# Designing an antibody against a sensor histidine kinase

The binder covers a stretch of β-strands and adjoining loops on a sensor histidine kinase from Actinomycetes. This surface mixes small and hydrophobic side chains with charged ones, and the sequence may represent just one domain.

Target: MADSGLDVTLTGEVPRDAGPAVQRAAYRTVQEALTNVRKHAPGSTVEVAFRRCGSAVEVTVANTVGLHPALGLPSARHGLIGLRERAEQLGGALSHGPTPDGGYLLHVRLPLHRAVHGP

Starting antibody Fv: VH: QVQLQQSGPRLVRPSQTLSLTCAISGDSKSYFLIYWSWIRQSPSRGLEWLGRTLVSPGPVNDYAVSVKSRITVNPDTSRNQFTLQLNSVTPEDTALYYCARELFGFKRGEIEQEDYWGQGTLVTVSS VL: QSALTQPASVSGSPGQSITISCTGTSSDIGRGDNVNWYQQHPDKAPKVLLYEVSKRPSGVSSRFSGSKSGNTASLTISGLQAEDQADYHCSSYATDIEWVFGGGTKLTVL

Predicted structure:
Amino acid sequence: MADSGLDVTLTGEVPRDAGPAVQRAAYRTVQEALTNVRKHAPGSTVEVAFRRCGSAVEVTVANTVGLHPALGLPSARHGLIGLRERAEQLGGALSHGPTPDGGYLLHVRLPLHRAVHGP
Amino acid sequence: QVQLQQSGPRLVRPSQTLSLTCAISGDSKSYFLIYWSWIRQSPSRGLEWLGRTLVSPGPVNDYAVSVKSRITVNPDTSRNQFTLQLNSVTPEDTALYYCARELFGFKRGEIEQEDYWGQGTLVTVSS
Amino acid sequence: QSALTQPASVSGSPGQSITISCTGTSSDIGRGDNVNWYQQHPDKAPKVLLYEVSKRPSGVSSRFSGSKSGNTASLTISGLQAEDQADYHCSSYATDIEWVFGGGTKLTVL
Repeated sequence: MADSGLDVTLTGEVPRDAGPAVQRAAYRTVQEALTNVRKHAPGSTVEVAFRRCGSAVEVTVANTVGLHPALGLPSARHGLIGLRERAEQLGGALSHGPTPDGGYLLHVRLPLHRAVHGP
Repeated sequence: QVQLQQSGPRLVRPSQTLSLTCAISGDSKSYFLIYWSWIRQSPSRGLEWLGRTLVSPGPVNDYAVSVKSRITVNPDTSRNQFTLQLNSVTPEDTALYYCARELFGFKRGEIEQEDYWGQGTLVTVSS
Repeated sequence: QSALTQPASVSGSPGQSITISCTGTSSDIGRGDNVNWYQQHPDKAPKVLLYEVSKRPSGVSSRFSGSKSGNTASLTISGLQAEDQADYHCSSYATDIEWVFGGGTKLTVL
């Protein structure tokens, strides 16, 4: 994931015991987030992290300020709506917002297996 | 300096709602994930995590299974404070209650963590 | 009953090394690297001492080290000093995104 106009560092991995749909959603989240960073914050530094938290995986994508405003642009928000819907379909959640230093943060939490019973 | 100050009643009757407030002052930088948490401590059970809310970015709430049906954690980021509400208390809820602010950063392949805790509020549940 | 098992007490003399164990299951300690240790002095709140099994926050002495094997995590304190006298708690994520603690270990410096 280096050298697409972005300096990307990856920490961790999606747990191997995550269900296939969860694995796809986690990687798709990163792909879409990086695409948005490339469009709206070119030249920024990006941290991508996967972290197991109990029976869930957290996916974090954080970028520094680039040449342009971060992921909060209207077009980026439409992409985030789709990501949120996918996360929620799997029983997870999506949060996002600006960082104090002018960057942007995307956080998705996904249960390791699809939720069998929803509210 | 980051400081957490707790307030709330120290005596609560059974079946009522325990309500505590934690006010956060000071500034903390360079961390990506910020959780506001409640933990309690008793001689018989030691430390017990009750729940947390992810407030940056947020919100995402997580609650301990043992209290999930009775607990609410309410962040108020505009006032930089949060509350614990625990319904239908019994004497088993007697404990020293702590609030905490937990910070996680991800930098060049490493995870960094810090925590800040309130002073603790001893809550007694009795008639 | 605590979800994680720690000895109730340990003791050591200044300059010695001591180790405190924290035993869980394959669903918590054995499942991942979300293991923390907390130091708690009398009448004070706990403070994170180690996180992610073995990482030290800024300002924590290298005399404190951590490791994990199977379902057991260990905190080792080398070069024991009087100010190390405190309660030590371990924690881990468990099933269903629960954060659980051990019962705590009182360390006495002789």

All structures and effects on binding here are computational predictions, not measurements. Numbering is sequential along each chain. Binder residues are marked heavy or light, and all others belong to the target. Each round modifies the template, meaning the best design so far, which stays the same unless stated otherwise.

## Heavy-chain loops across the strands

Round 1. Would heavy p.Leu33Ala/heavy p.Gly109His/light p.Ile97Thr be a gain or a loss for binding?

Result: A predicted loss. Heavy Leu33 rests against His107, which the shorter alanine hardly reaches. Heavy His109 exchanges a backbone hydrogen bond to Thr11 for packing against Thr9, while light Thr97 still meets Arg109. Reduced packing at His107 may contribute, but no replacement is isolated.

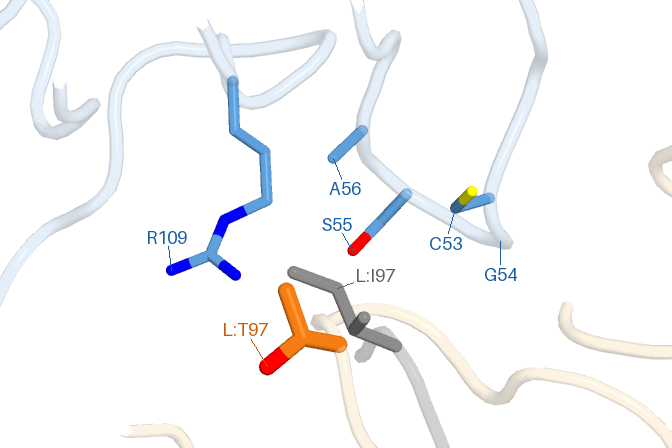
Light p.Ile97Thr near target Ala56 and Arg109, with the old side chain gray, the new one orange and target residues blue. Here and below, any dashes link polar atoms that lie close in one sampled model; the text counts only contacts that most of the models share.

Round 2. What is the net effect of heavy p.Leu54Ile/heavy p.Phe106Ile?

Result: A large net loss in predicted binding. Heavy Ile54 only grazes His107, where leucine packs. Heavy Ile106 touches Glu47 and Ala49 but misses the ring's contact with Thr60. Both sites remain hydrophobic, suggesting that shape matters.

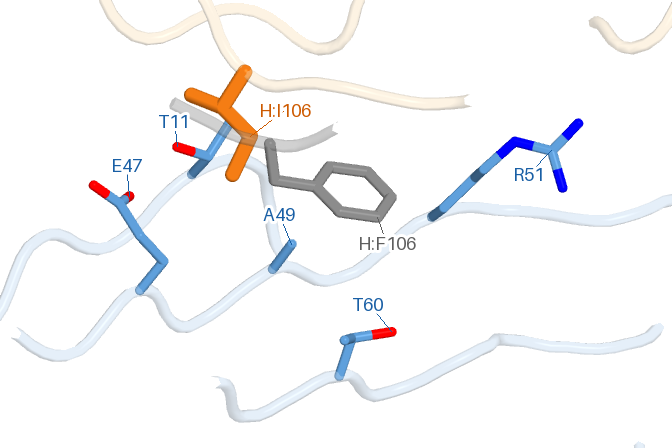
Heavy p.Phe106Ile near target Glu47, Ala49 and Thr60.

Round 3. Could heavy p.Tyr35Leu/heavy p.Pro57Tyr boost binding?

Result: No, predicted binding falls sharply, and the binder cannot be placed reliably. In the template, heavy Tyr35 hydrogen-bonds to Glu58, which a leucine side chain cannot do. Heavy Pro57 nestles among Ser95, His96, Leu105 and His107, where tyrosine may fit poorly.

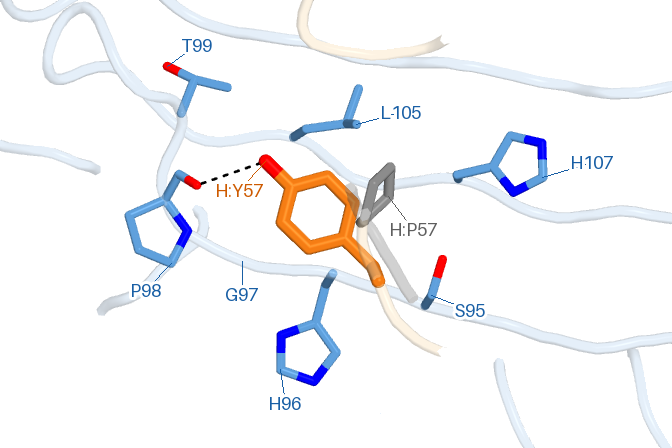
Heavy p.Pro57Tyr near target Ser95, His96, Leu105 and His107.

Round 4. What happens to binding with heavy p.Val60Glu/heavy p.Gly109Phe?

Result: It is predicted to weaken greatly, with no dependable model of the complex. Heavy Val60, at the fringe of Ala93, Ser95 and Arg109, becomes charged. Heavy Gly109, whose backbone bonds to Thr11, acquires a ring that may crowd this close approach.

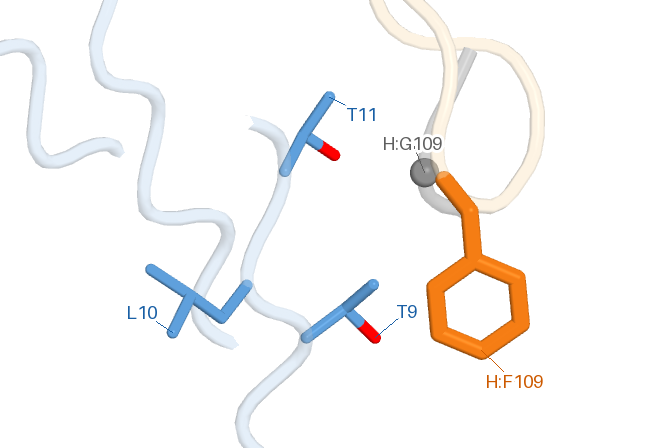
Heavy p.Gly109Phe near target Thr9, Leu10 and Thr11.

## Around the first heavy-chain loop

Round 5. Would heavy p.Ser30Arg/heavy p.Phe32Gly be a gain or a loss?

Result: A predicted gain, and both replacements enter the template. Heavy position 30 has no stable contact either way, and heavy Gly32 gives up packing against Ala62 and Leu105. However, heavy Tyr31 now reaches Pro100, heavy Phe106 shifts from Ala49 to Ala62, and heavy Ile111 covers Ala49. Removing the ring may let its neighbours settle.

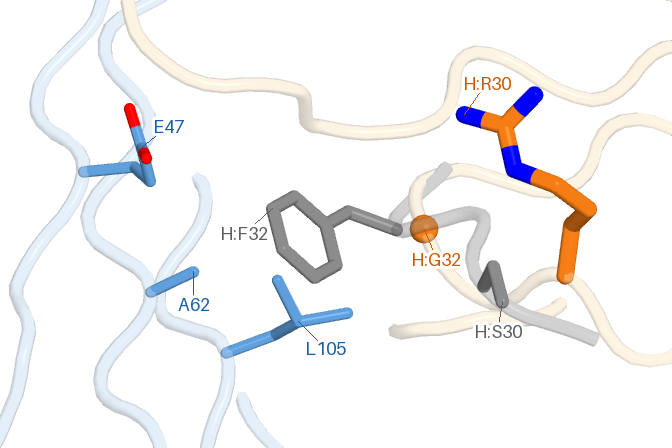
Heavy p.Ser30Arg/heavy p.Phe32Gly with target Glu47, Ala62 and Leu105.

Round 6. What is the net effect of heavy p.Tyr31Lys/light p.Asn34Asp?

Result: A net loss in modelled binding. Heavy Lys31 leaves Pro100 for Ala62, and light Asp34 trades a hydrogen bond to the Arg52 backbone for a salt bridge with Arg51. Heavy Arg108 also loses Asp7 and Thr9. The new charge pair apparently fails to compensate.

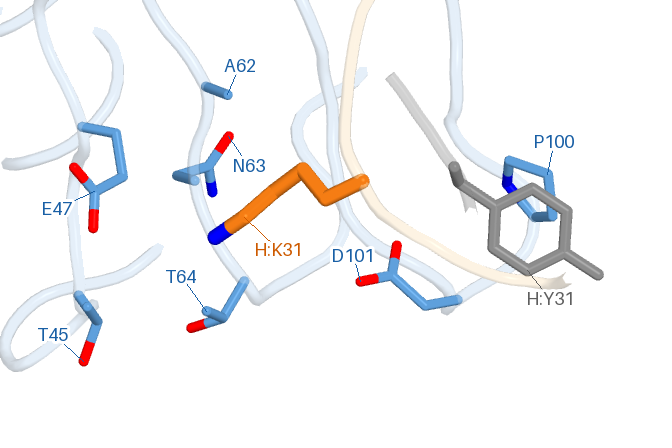
Heavy p.Tyr31Lys near target Ala62, Pro100 and Asp101.

## The strands around Leu105 and their flanks

Round 7. Could heavy p.Pro57Tyr/light p.Ile97Leu strengthen binding?

Result: No, it is predicted to weaken binding greatly. Heavy Tyr57 loses His107 but adds Gly97 and backbone hydrogen bonds to Ser95 and His96. Light Leu97 keeps Ala56 and Arg109 and adds Cys53. These contacts do not explain the loss, though proline's rigidity may matter.

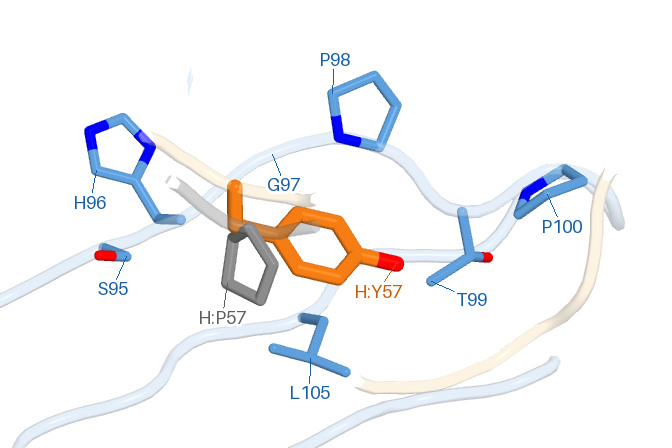
Heavy p.Pro57Tyr near target Ser95, His96 and Gly97.

Round 8. What happens with heavy p.Ser56Leu/heavy p.Phe106Gln?

Result: Predicted binding gets much weaker, and the binder's position becomes uncertain. Heavy Ser56 only brushes Leu105 in the template, whereas heavy Phe106 spans Glu47, Thr60, Ala62 and Leu105. Polar glutamine probably covers that patch poorly, although the added leucine could also interfere.

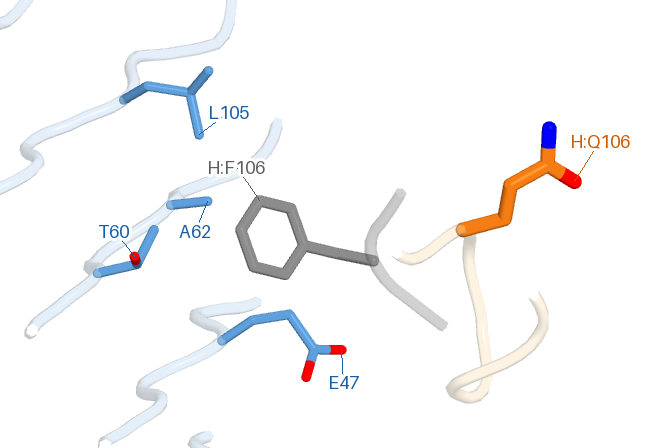
Heavy p.Phe106Gln overlaid on the template's pose, near target Glu47, Thr60, Ala62 and Leu105.

Round 9. Would heavy p.Arg52Gln/heavy p.Arg108Asn be a gain or a loss?

Result: A large predicted loss. Heavy Gln52 removes a positive charge near Arg109, but heavy Asn108 forfeits a salt bridge with Asp7 and a hydrogen bond to Thr9. Heavy Tyr31 also leaves Pro100. These losses seem to outweigh any relief from repulsion.

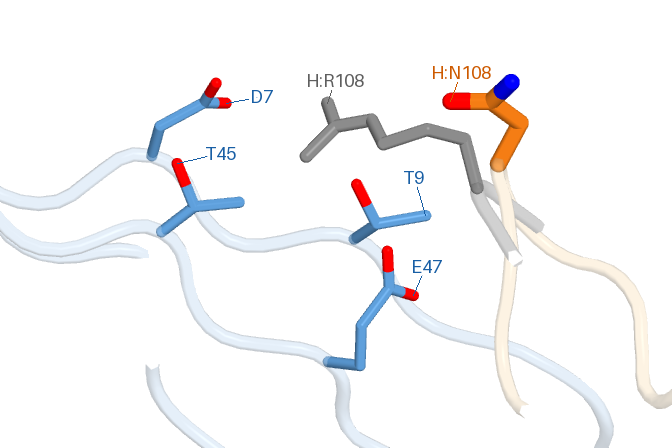
Heavy p.Arg108Asn near target Asp7, Thr9 and Glu47.

## Around Glu58 and Ser95

Round 10. What is the net effect of heavy p.Tyr35Asn/heavy p.Gly58Leu/light p.Thr95Leu?

Result: A large net loss in computed binding, with no trustworthy placement. Heavy Asn35 may be too short to reproduce tyrosine's bond to Glu58. The leucines add bulk where heavy Gly58 skims Ser95 and the light Thr95 backbone bonds to Ser55.

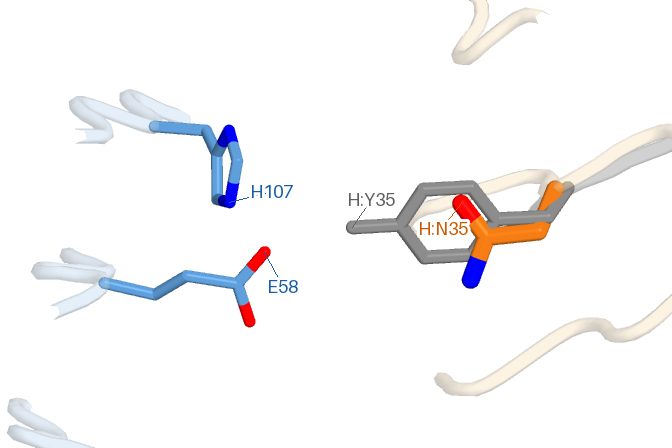
Heavy p.Tyr35Asn overlaid on the template's pose, near target Glu58 and His107.

Round 11. Could light p.Tyr93Arg/light p.Trp99Phe boost binding?

Result: Yes, predicted binding improves, and both replacements join the template. Light Arg93 retains packing against Cys53 and Gly54 and forms a salt bridge with Glu58, which loses its bond to heavy Tyr35. The charge pair is a plausible cause, though light position 99, without a lasting contact before or after, could act indirectly.

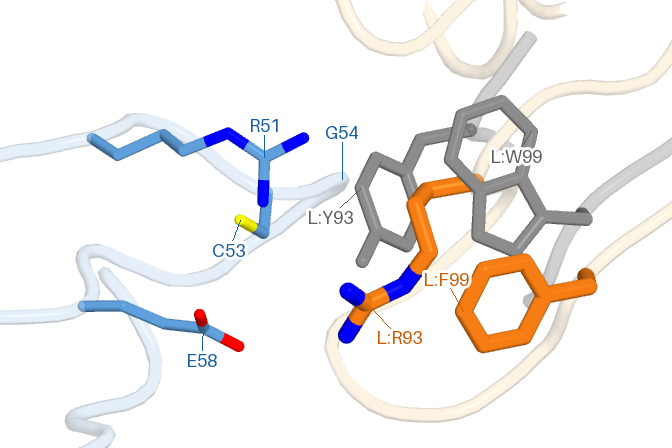
Light p.Tyr93Arg/light p.Trp99Phe with target Cys53, Gly54 and Glu58.

Round 12. What happens with heavy p.Trp36Asp/heavy p.Gly58Ser/heavy p.Gly105Ile?

Result: Modelled binding improves, and the template takes all three. Where glycine hardly meets the target, heavy Ser58 hydrogen-bonds to Ser95 and the His96 backbone, suggesting that a small hydroxyl suits this strand. Heavy Tyr35 gains a bond to His107. Heavy positions 36 and 105 make no consistent contact, so their contribution is unclear.

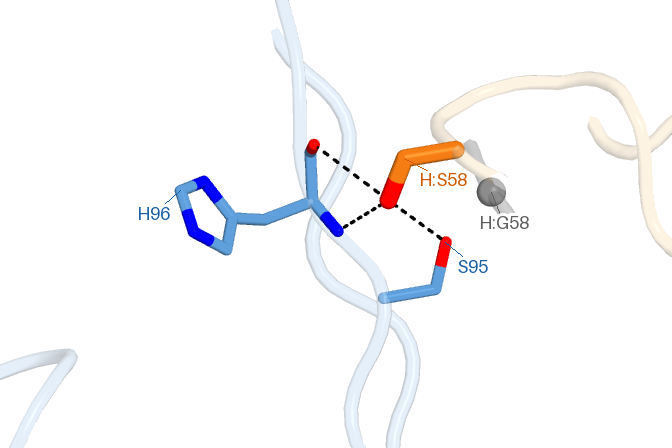
Heavy p.Gly58Ser near target Ser95 and His96.

Round 13. Would heavy p.Ser58Thr/heavy p.Val60Met/light p.Arg93Lys be a gain or a loss?

Result: A large predicted loss. Heavy Thr58 holds Ser95 but drops the His96 bond. Heavy Met60 still meets Ala93, and light Lys93 still pairs with Glu58. Elsewhere, heavy Phe106 loses Ala49, heavy Ile111 loses Arg51 and light Thr95 loses Ser55, so small disturbances may add up.

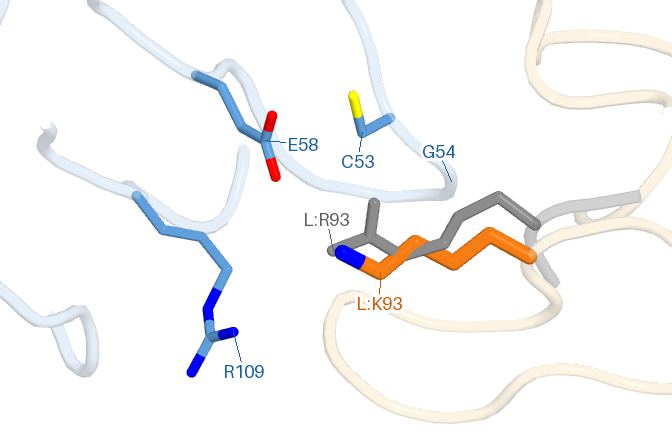
Light p.Arg93Lys near target Cys53, Glu58 and Arg109.

Round 14. What is the net effect of heavy p.Ser58Gly/light p.Arg93Tyr?

Result: A net loss in predicted binding. Restoring these starting residues removes serine's hydrogen bonds and arginine's salt bridge, although heavy Tyr35 returns to Glu58. This supports the value of heavy Ser58 and light Arg93 as a pair without separating them.

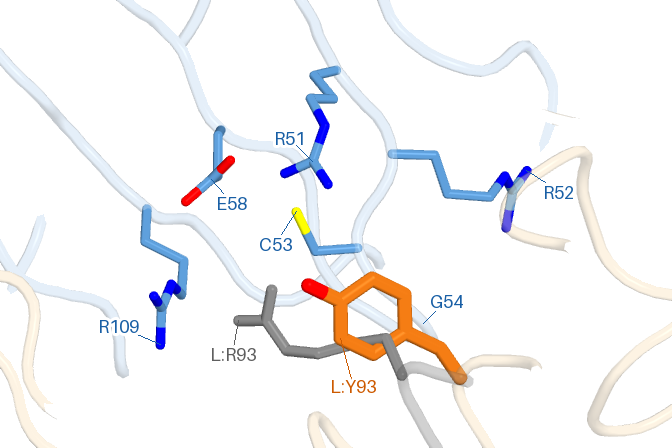
Light p.Arg93Tyr near target Cys53, Gly54 and Glu58.

## Backbone contacts at Glu47 and Ser55

Round 15. Could heavy p.Gly109Ala/light p.Asp96Ser boost binding?

Result: No, predicted binding stays about level, and the template stands. Heavy Ala109 keeps the template's backbone bond to Glu47. Light Ser96 keeps its backbone bond to Ser55 and packing against Pro111, though light Thr95 loses its Ser55 bond. Reliance on backbone atoms may explain the tolerance.

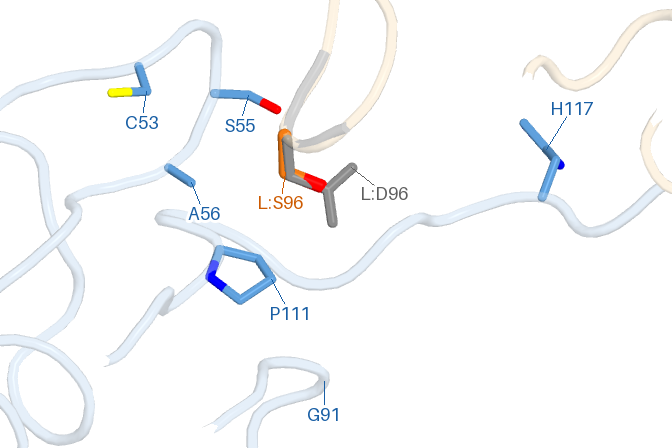
Light p.Asp96Ser near target Ser55 and Pro111.

## The whole interface

The best design comes from round 12 and is predicted to bind far better than the start. It carries heavy p.Ser30Arg/p.Phe32Gly/p.Trp36Asp/p.Gly58Ser/p.Gly105Ile and light p.Tyr93Arg/p.Trp99Phe.

Final design: VH: QVQLQQSGPRLVRPSQTLSLTCAISGDSKRYGLIYDSWIRQSPSRGLEWLGRTLVSPSPVNDYAVSVKSRITVNPDTSRNQFTLQLNSVTPEDTALYYCARELFIFKRGEIEQEDYWGQGTLVTVSS VL: QSALTQPASVSGSPGQSITISCTGTSSDIGRGDNVNWYQQHPDKAPKVLLYEVSKRPSGVSSRFSGSKSGNTASLTISGLQAEDQADYHCSSRATDIEFVFGGGTKLTVL

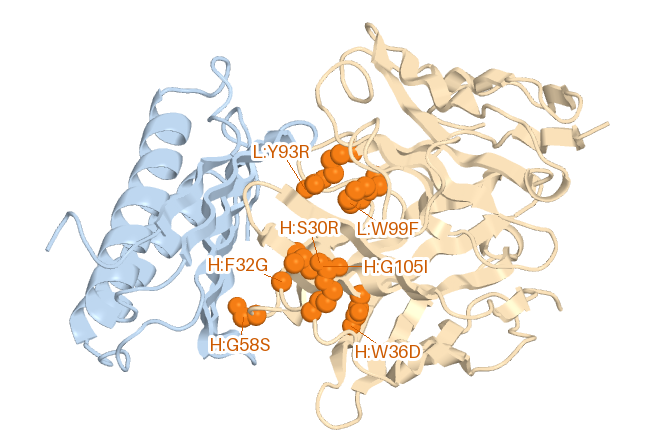
The final complex, with the target pale blue, the binder pale orange and side chains that differ from the start as orange spheres.

The predictions favor compact residues along Ser95 and His96: proline at heavy 57 and serine at heavy 58. They favor aromatic rings at heavy 31 against Pro100, heavy 35 beside His107 and heavy 106 over Ala49 and Thr60. Arginine at light 93 complements Glu58, while heavy Asp62 and light Glu52, both untested, pair with Arg109 and Arg51. Leucine at heavy 33, arginine at heavy 108 and asparagine at light 34 also appear worth keeping.

The predictions disfavor bulk at heavy 57, 58 and 109, and caution against assuming that similar side chains are interchangeable or that extra contacts mean tighter binding. Because every round combines replacements, each single-position preference remains an inference.